Scientist: The target is thioredoxin: MALEITDATFDEVVLKSDKPVVVDFWAAWCGPCRMVGPIIEEVSAEYDGKAVVGKVDVDANQEFAAKYGVRNIPTVLVFKNGEIVNRQVGVSPKKVYTDAIDAVL
The starting antibody Fv is: VH: QVQLQQPGAELVKPGTSMKLSCKASGYTFTNFFMHWVKQRPGQGLEWIGMIFAILDYIKYNENFKSKATLTVDKSSSTAYMQFSSLTSEDSAVYYCVREMEYKINSDDSTDYWGQGTTLTVSS VL: DIVLTQSPASLAVSLGQRATISCRASESLSDYGSKALHWYQQKPGQPPKLLIFRASIRNSGIPVRFSGSGSRTDFTLTINPVEADDVATYYCHQDLDLPWTFGSGTKLEIK

The two are predicted to dock like this:
């Protein structure tokens, strides 16, 4: 199940993780973001124990969308060892996200 | 720039089927949802459904599920709406609409509407 | 389905005066979901033209005399001052949830 990530928890959950972290930047008013949500939940279930999967609501949490230049949503970022290793703007097939995780396992 | 090209008018008889086209250009066709909207003369706007080519995802308004079939041809960047068994109630203008970009900060919008196809079903 | 109720259905306004059009949602769009409320202008023979998006943001090229406000269930489009070019039908629209829905429209006329 994808985690809720906030400005307060981002550093610990994402940047300090010893696993790859998939971060879905979304908003309630973003129709396409609702398509990414179910895909990300599937990825979360498949990679339980191997990768961290979380979501950032950009209306409530603005710091890290700004820091990483996330201007369009949905945007999915994949982190490894505190660094961005993949960026997907818009809705992508599940395989795009799982390939990105696999590349850094 | 972004263009959605639709035929201007179609005249058909009741009971026939018909396929309306919406040819997209000026953007990456598969990256955006395509919507279809019906407007009967002098009346409001009614959402028919949407299609997203990358995921082969289609969602219909329940009122149109048995009336319309949405498809795409990715190689020609064209969206289609096919009607089953036309009636006079299907006479309307039909728009294809590319969904807008969703930006975090305030900015200008980039939704795009076709010029519409006027469908007349005449007995 | 989120039903949008527009009022009035028609409105006659003198040139130079204020026109106010309201749109009420059948359920609260919440604070953030209110950014899924939009206003369109439509003239005969043309597709709808986006005026205001995310409740209050004027689209590029839209004159400052158009403004939008409101949140949750109650939204307003204001045209001030009304000019002859504003004769059209105006629709509110939500894309928060599917199906997309539109208000029934408000026809603006000059009296």
């Amino acid at each position: 199940m994808a985690l809720e990530i906030t400005d307060a928890t981002f550093d610990e959950v994402v940047l300090k993780s010893d696993k790859p972290v998939v971060v879905d930047f979304w908003a309630a008013w973003c129709g396409p973001c609702r398509m990414v949500g179910p895909i990300i939940e599937e990825v979360s279930a498949e990679y339980d124990g191997k990768a961290v999967v979380g979501k950032v609501d950009v209306d409530a949490n603005q710091e890290f969308a700004a820091k990483y230049g996330v201007r369009n949503i949905p945007t999915v970022l994949v982190f490894k060892n505190g660094e961005i290793v993949n960026r997907q703007v818009g809705v992508s097939p599940k395989k795009v996200y799982t390939d990105a995780i696999d590349a850094v396992l | 720039q972004v263009q959605l090209q639709q035929p201007g008018a179609e005249l058909v008889k009741p009971g026939t089927s018909m396929k309306l086209s919406c040819k997209a250009s000026g953007y990456t066709f598969t990256n955006f949802f395509m919507h279809w909207v019906k407007q009967r003369p002098g009346q409001g706007l009614e959402w028919i459904g949407m299609i997203f080519a990358i995921l082969d995802y289609i969602k219909y308004n329940e009122n149109f599920k048995s009336k319309a079939t949405l498809t795409v041809d990715k190689s020609s960047s064209t969206a289609y709406m096919q009607f089953s068994s036309l009636t006079s109630e299907d006479s309307a203008v039909y728009y294809c609409v590319r969904e807008m970009e969703y930006k975090i900060n305030s900015d200008d919008s980039t939704d795009y509407w076709g010029q519409g196809t006027t469908l007349t079903v005449s007995s | 389905d989120i039903v949008l109720t527009q009022s009035p259905a028609s409105l006659a306004v003198s040139l130079g005066q204020r026109a106010t059009i309201s749109c009420r949602a059948s359920e609260s769009l919440s604070d953030y979901g209110s950014k899924a409320l939009h206003w369109y202008q439509q003239k005969p023979g043309q597709p709808p033209k986006l005026l205001i998006f995310r409740a209050s943001i004027r689209n590029s090229g839209i004159p400052v005399r158009f403004s939008g406000s409101g949140s949750r269930t109650d939204f307003t489009l204001t045209i001030n001052p009304v000019e002859a070019d504003d004769v059209a039908t105006y629709y509110c629209h939500q894309d928060l949830d599917l199906p997309w829905t539109f208000g029934s429209g408000t026809k603006l006329e000059i009296k």
Where do they meet?

Colleague: Around the target's active-site stretch, W29 to M35, and the neighboring loops bearing V58, D59, V70 to I73 and V91 to P93. Heavy-chain CDR-H3 pairs its backbone with the target's R71 and I73, CDR-H2 covers M35, V91 and P93, and the light chain approaches W29, R34 and D59. Numbering is sequential along each chain. All structures and outcomes here are computed predictions, not measurements.

Scientist: What happens with heavy-chain F33P/S109Q plus light-chain D31R?

Colleague: The model finds it more likely to bind, so it becomes the working design. In CDR-H1, proline keeps the phenylalanine's contact with the target's P32 but gives up M35, which heavy-chain F52 and L55 now reach. Light-chain R31 only grazes the target's A28, heavy-chain Q109 makes no lasting contact, and some light-chain packing on W29 and D59 disappears. No single mutation can take the credit.

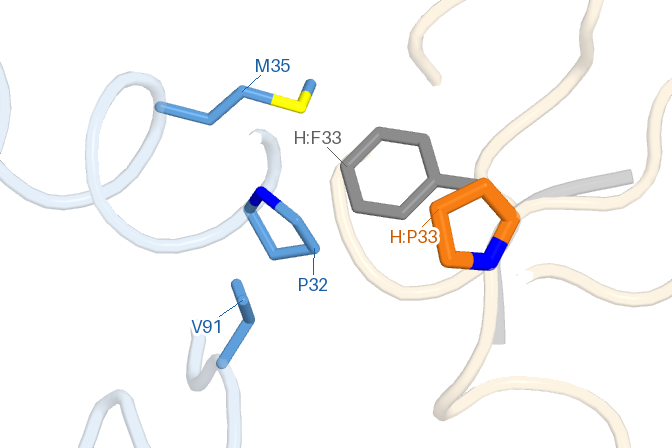
Heavy-chain F33P beside the target's P32, M35 and V91, with the old side chain gray, the new one orange and target residues blue. Throughout, dashed lines are the polar contacts of just the one model drawn; the description keeps to bonds found in a majority of the models.

Scientist: And heavy-chain F52M/K103W with light-chain R54Y?

Colleague: Far less likely to bind, by the model. Heavy-chain F52 lay against the target's M35 and V91, K103 skimmed W29, R71 and N72, and light-chain R54 touched W29 and formed a salt bridge with D59. The variant has no reliably predicted placement, so its contacts cannot be compared.

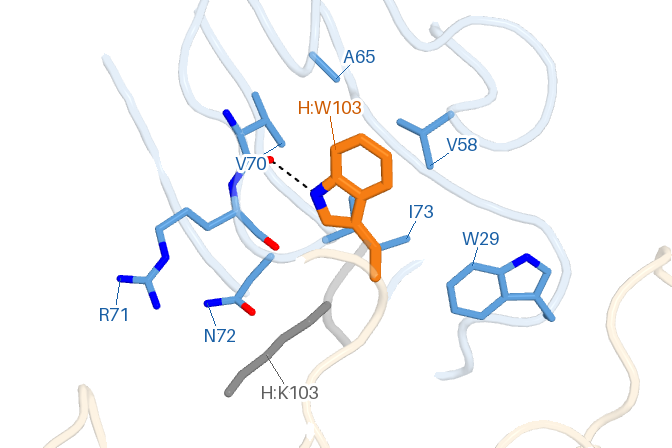
Heavy-chain K103W with the target's W29, R71, N72 and I73.

Scientist: What about heavy-chain K103S alone?

Colleague: That makes binding much less likely in the prediction. Serine still brushes the target's R71 and N72, losing only a faint touch on W29. So small a difference doesn't explain the drop; perhaps lysine helps shape CDR-H3.

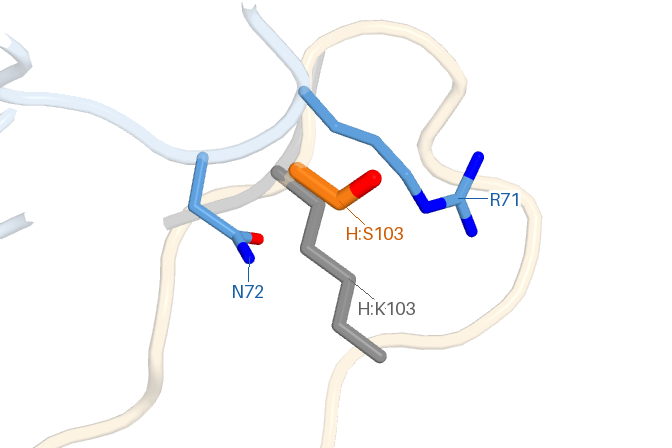
Heavy-chain K103S near the target's R71 and N72.

Scientist: How does heavy-chain F52L fare?

Colleague: The model rates it far less likely to bind. Leucine still meets the target's M35 and V91, but heavy-chain L55 shifts from M35 to I39, and heavy-chain E101 loses its hydrogen bond to N72. In this setting, the flat ring may support the surrounding loops better.

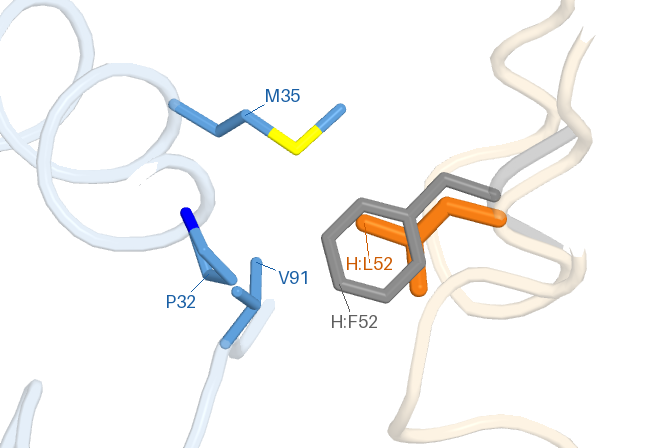
Heavy-chain F52L with the target's P32, M35 and V91.

Scientist: Take heavy-chain F52M/Y57N with light-chain L96V.

Colleague: Binding is less likely, by the model. Methionine retains the target's M35 and V91, and valine keeps the backbone hydrogen bond from CDR-L3 to the target's R34. The short, polar asparagine lets go of M35. Other heavy-chain residues close in there, but losing two aromatic rings may outweigh that.

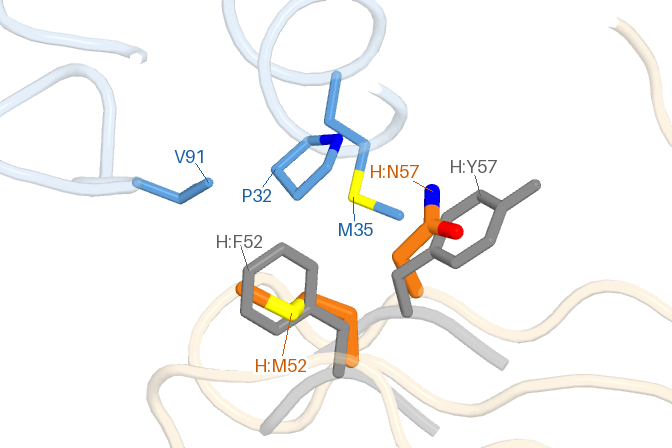
Heavy-chain F52M/Y57N with the target's P32, M35 and V91.

Scientist: What does heavy-chain Y102N/K103R/I104M do?

Colleague: It leaves the design much less likely to bind, according to the model. All three CDR-H3 positions keep their partners, and methionine adds the target's A65. However, heavy-chain E101 loses its hydrogen bond to N72, and light-chain R54 leaves W29. Touching the same residues need not mean fitting them equally well.

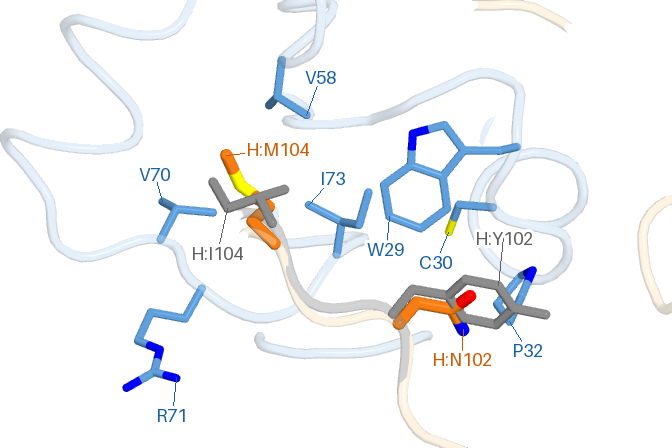
Heavy-chain Y102N/I104M among the target's W29, C30, P32, V58, V70, R71 and I73.

Scientist: And heavy-chain Y102F?

Colleague: Also far less likely to bind, by the model. Phenylalanine preserves the packing on the target's W29, C30, P32 and I73 and the backbone bond to I73, while the heavy-chain E101 bond to N72 goes. Only a hydroxyl is removed, so I infer that it matters, although no target partner for it is evident.

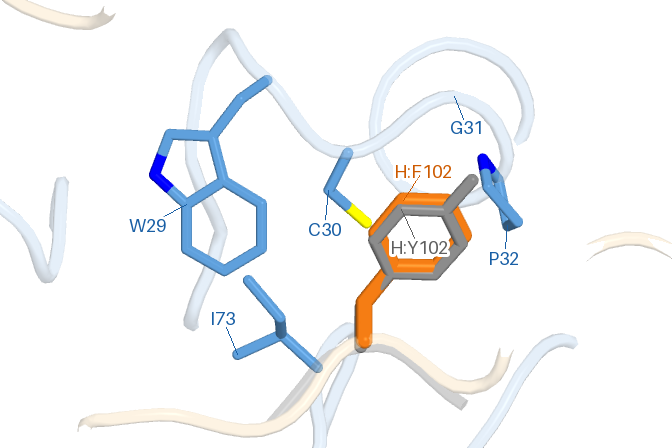
Heavy-chain Y102F with the target's W29, C30, P32 and I73.

Scientist: What comes of light-chain D95T?

Colleague: This variant is predicted more likely to bind and becomes the working design. Both aspartate and threonine sit in CDR-L3 at the fringe of the target's R34. The new contacts arise elsewhere: heavy-chain M50 reaches the target's M35, and heavy-chain L55 reaches I39. Removing the charge may let the loops settle differently, an indirect effect.

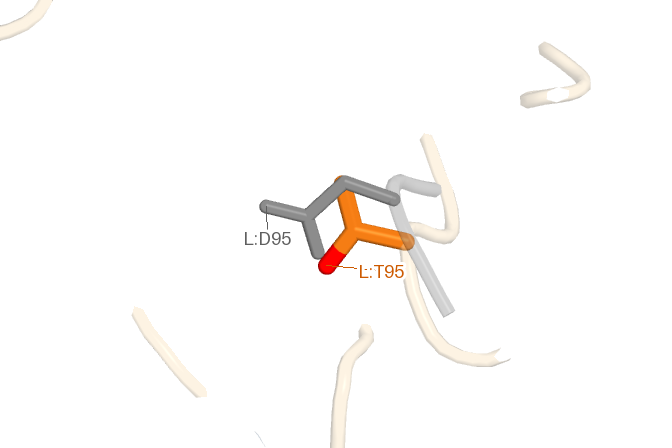
Light-chain D95T, with no target residue close enough to be drawn.

Scientist: How about light-chain S34R?

Colleague: By the model, it is less likely to bind. This CDR-L1 position stays against the target's W29, and arginine adds a salt bridge to D59. The contacts don't explain the decline, though an exposed salt bridge may not repay the cost of immobilizing a long side chain.

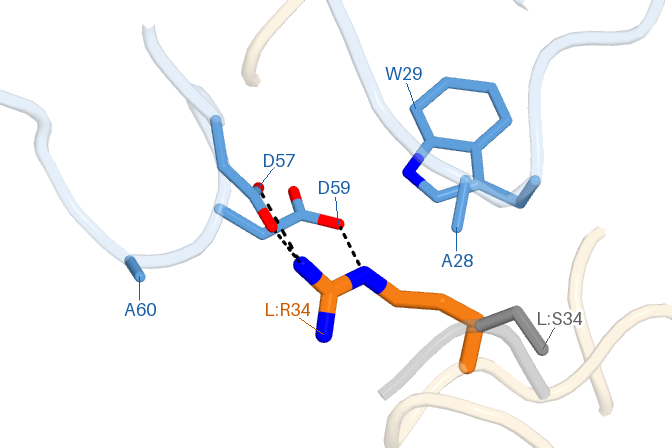
Light-chain S34R near the target's A28, W29 and D59.

Scientist: What is the effect of heavy-chain Y102A?

Colleague: Predicted binding becomes much less likely. Alanine keeps the backbone bond to the target's I73 and still touches W29 and C30, but no longer reaches P32. Heavy-chain L55 also slips off I39. A methyl group presumably cannot fill the ring's space.

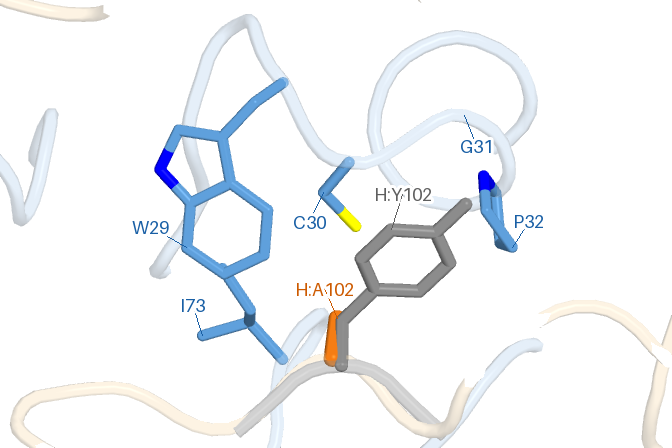
Heavy-chain Y102A with the target's W29, C30, P32 and I73.

Scientist: And light-chain W100Y?

Colleague: About as likely to bind as before, by the model, so the working design stands. The CDR-L3 tryptophan has no persistent target contact, whereas tyrosine forms a hydrogen bond to the target's R34. That bond may simply replace one with water.

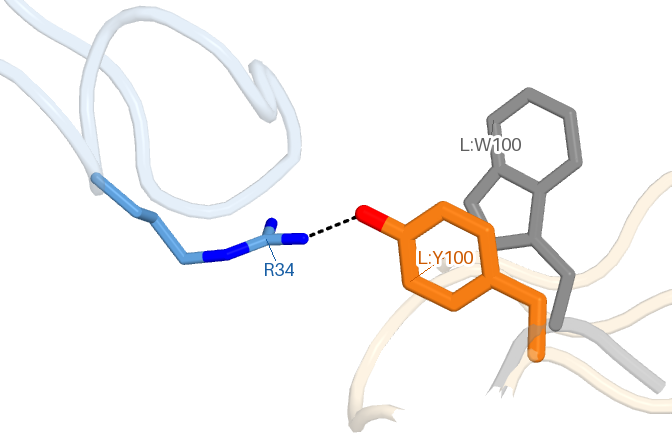
Light-chain W100Y beside the target's R34.

Scientist: What about heavy-chain Y57W with light-chain R31G/L96M?

Colleague: The model judges that less likely to bind. Tryptophan stays on the target's M35, but heavy-chain L55 loses it, possibly through crowding. Light-chain position 96 keeps its backbone bond to the target's R34, and position 31 has no stable contact either way. Glycine could loosen CDR-L1, so the cause remains open.

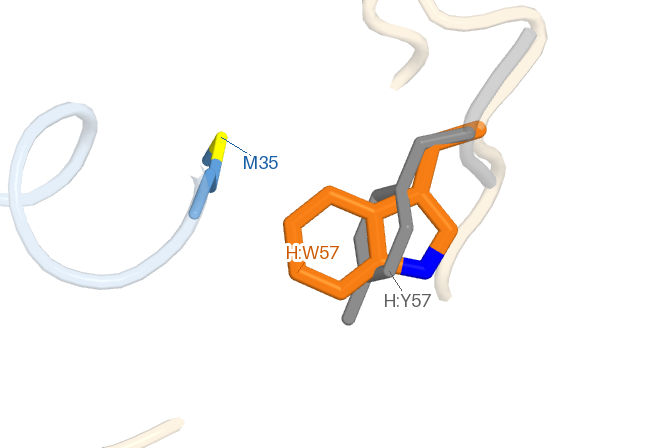
Heavy-chain Y57W beside the target's M35.

Scientist: Consider heavy-chain L55A/I104V with light-chain R54K.

Colleague: It comes out less likely to bind in the model. Alanine gives up leucine's packing on the target's M35, I39 and V91, and valine loses I73 while keeping the backbone bond to R71. Lysine gains a salt bridge to D59, and a few contacts appear around W29 to P32, but these apparently don't offset the thinner hydrophobic packing.

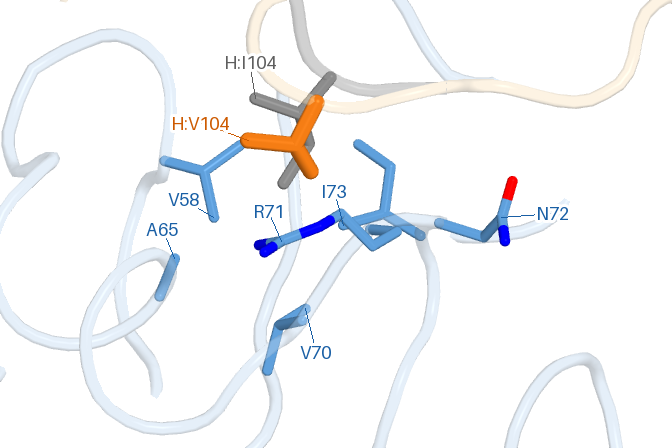
Heavy-chain I104V with the target's V58, V70, R71 and I73.

Scientist: How does heavy-chain F52M/E101A with light-chain Y32W turn out?

Colleague: Far less likely to bind, the model says. Methionine again holds the target's M35 and V91, and tryptophan makes firmer contact with A28. Alanine cannot form glutamate's hydrogen bond to N72. That loss accompanies several other large drops, but it isn't isolated here.

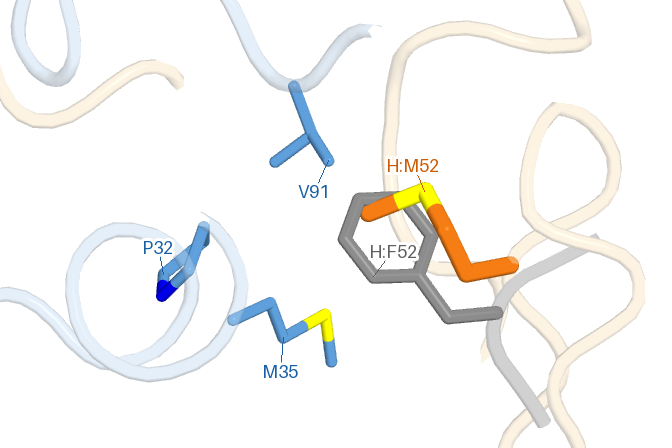
Heavy-chain F52M with the target's P32, M35 and V91.

Scientist: And heavy-chain F52L/Y57F with light-chain S34A?

Colleague: The modelled likelihood of binding is essentially unchanged, and the working design stays. Heavy-chain L52 keeps the target's V91, but it and L55 lose M35, which F57 still covers. Light-chain A34 touches A28 as well as W29. Since F52L alone costs so much earlier, the accompanying mutations, or the light-chain D95T now present, may compensate.

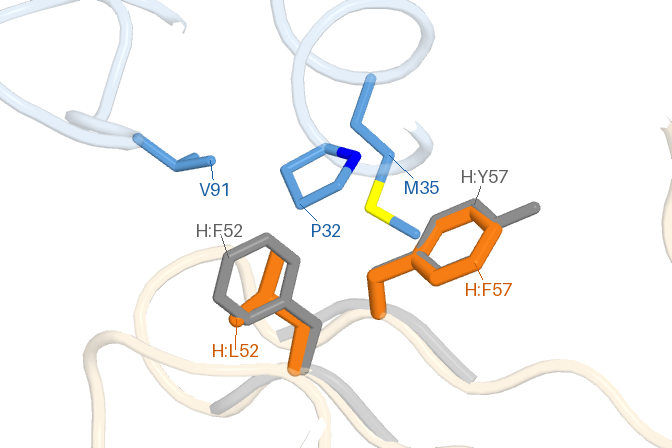
Heavy-chain F52L/Y57F with the target's P32, M35 and V91.

Scientist: What happens with heavy-chain P33F/E99D/Y102H?

Colleague: By the model, binding is far less likely. The shorter aspartate hardly reaches the target's P32, and histidine loses W29. The restored phenylalanine touches P32 and V91, while heavy-chain F52 and L55 leave M35 and I54 leaves V91. The ring may push CDR-H2 aside, though any of the three could contribute.

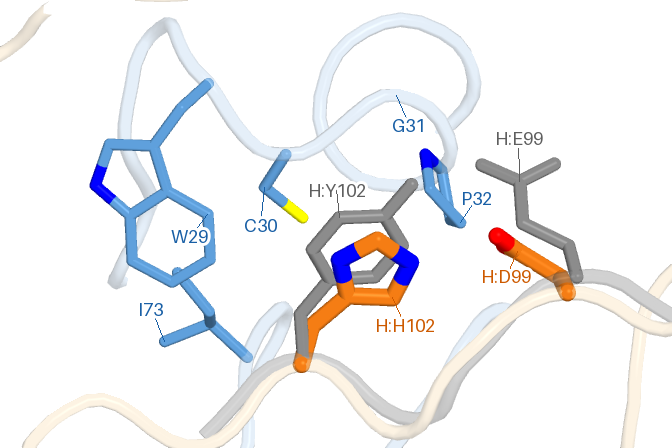
Heavy-chain Y102H/E99D with the target's W29, C30, P32 and I73.

Scientist: Which design is best overall?

Colleague: The one carrying heavy-chain F33P/S109Q and light-chain D31R/D95T. The model places it confidently and finds it far more likely to bind than the start. Its sequence is: VH: QVQLQQPGAELVKPGTSMKLSCKASGYTFTNFPMHWVKQRPGQGLEWIGMIFAILDYIKYNENFKSKATLTVDKSSSTAYMQFSSLTSEDSAVYYCVREMEYKINSDDQTDYWGQGTTLTVSS VL: DIVLTQSPASLAVSLGQRATISCRASESLSRYGSKALHWYQQKPGQPPKLLIFRASIRNSGIPVRFSGSGSRTDFTLTINPVEADDVATYYCHQTLDLPWTFGSGTKLEIK

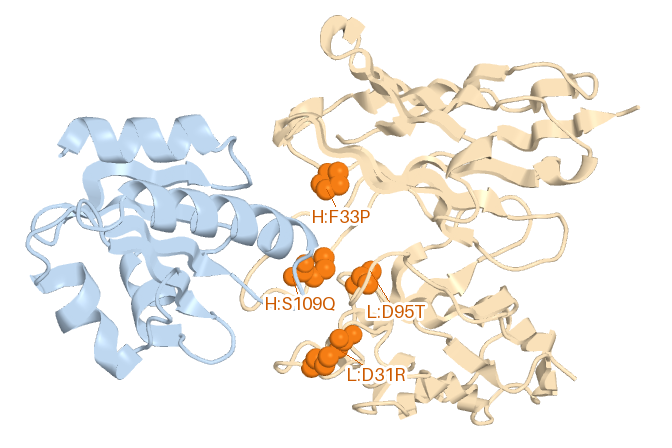
The whole final complex, target pale blue and binder pale orange, with side chains that differ from the start as orange spheres.

Scientist: So what does this target want from a binder?

Colleague: The predictions favor a CDR-H3 whose backbone pairs with the target's R71 and I73. On the heavy chain, that goes with tyrosine at 102 against the active site, isoleucine at 104 against V58, V70 and I73, lysine at 103, and glutamate at 101 bonding to N72. They also favor hydrophobic cover for the target's M35, I39, V91 and P93 from heavy-chain M50, F52, I54, L55 and Y57, with a compact proline at 33 nearby. On the light chain, they prefer threonine to aspartate at 95, a small residue at 34 beside the target's W29, and retain the backbone bond from 96 to the target's R34.

Avoid replacing heavy-chain Y102, even with phenylalanine, or trimming K103, and treat F52 as replaceable only in some contexts. Extra polar contacts to the target's D59 or R34 bring no predicted gain in these variants.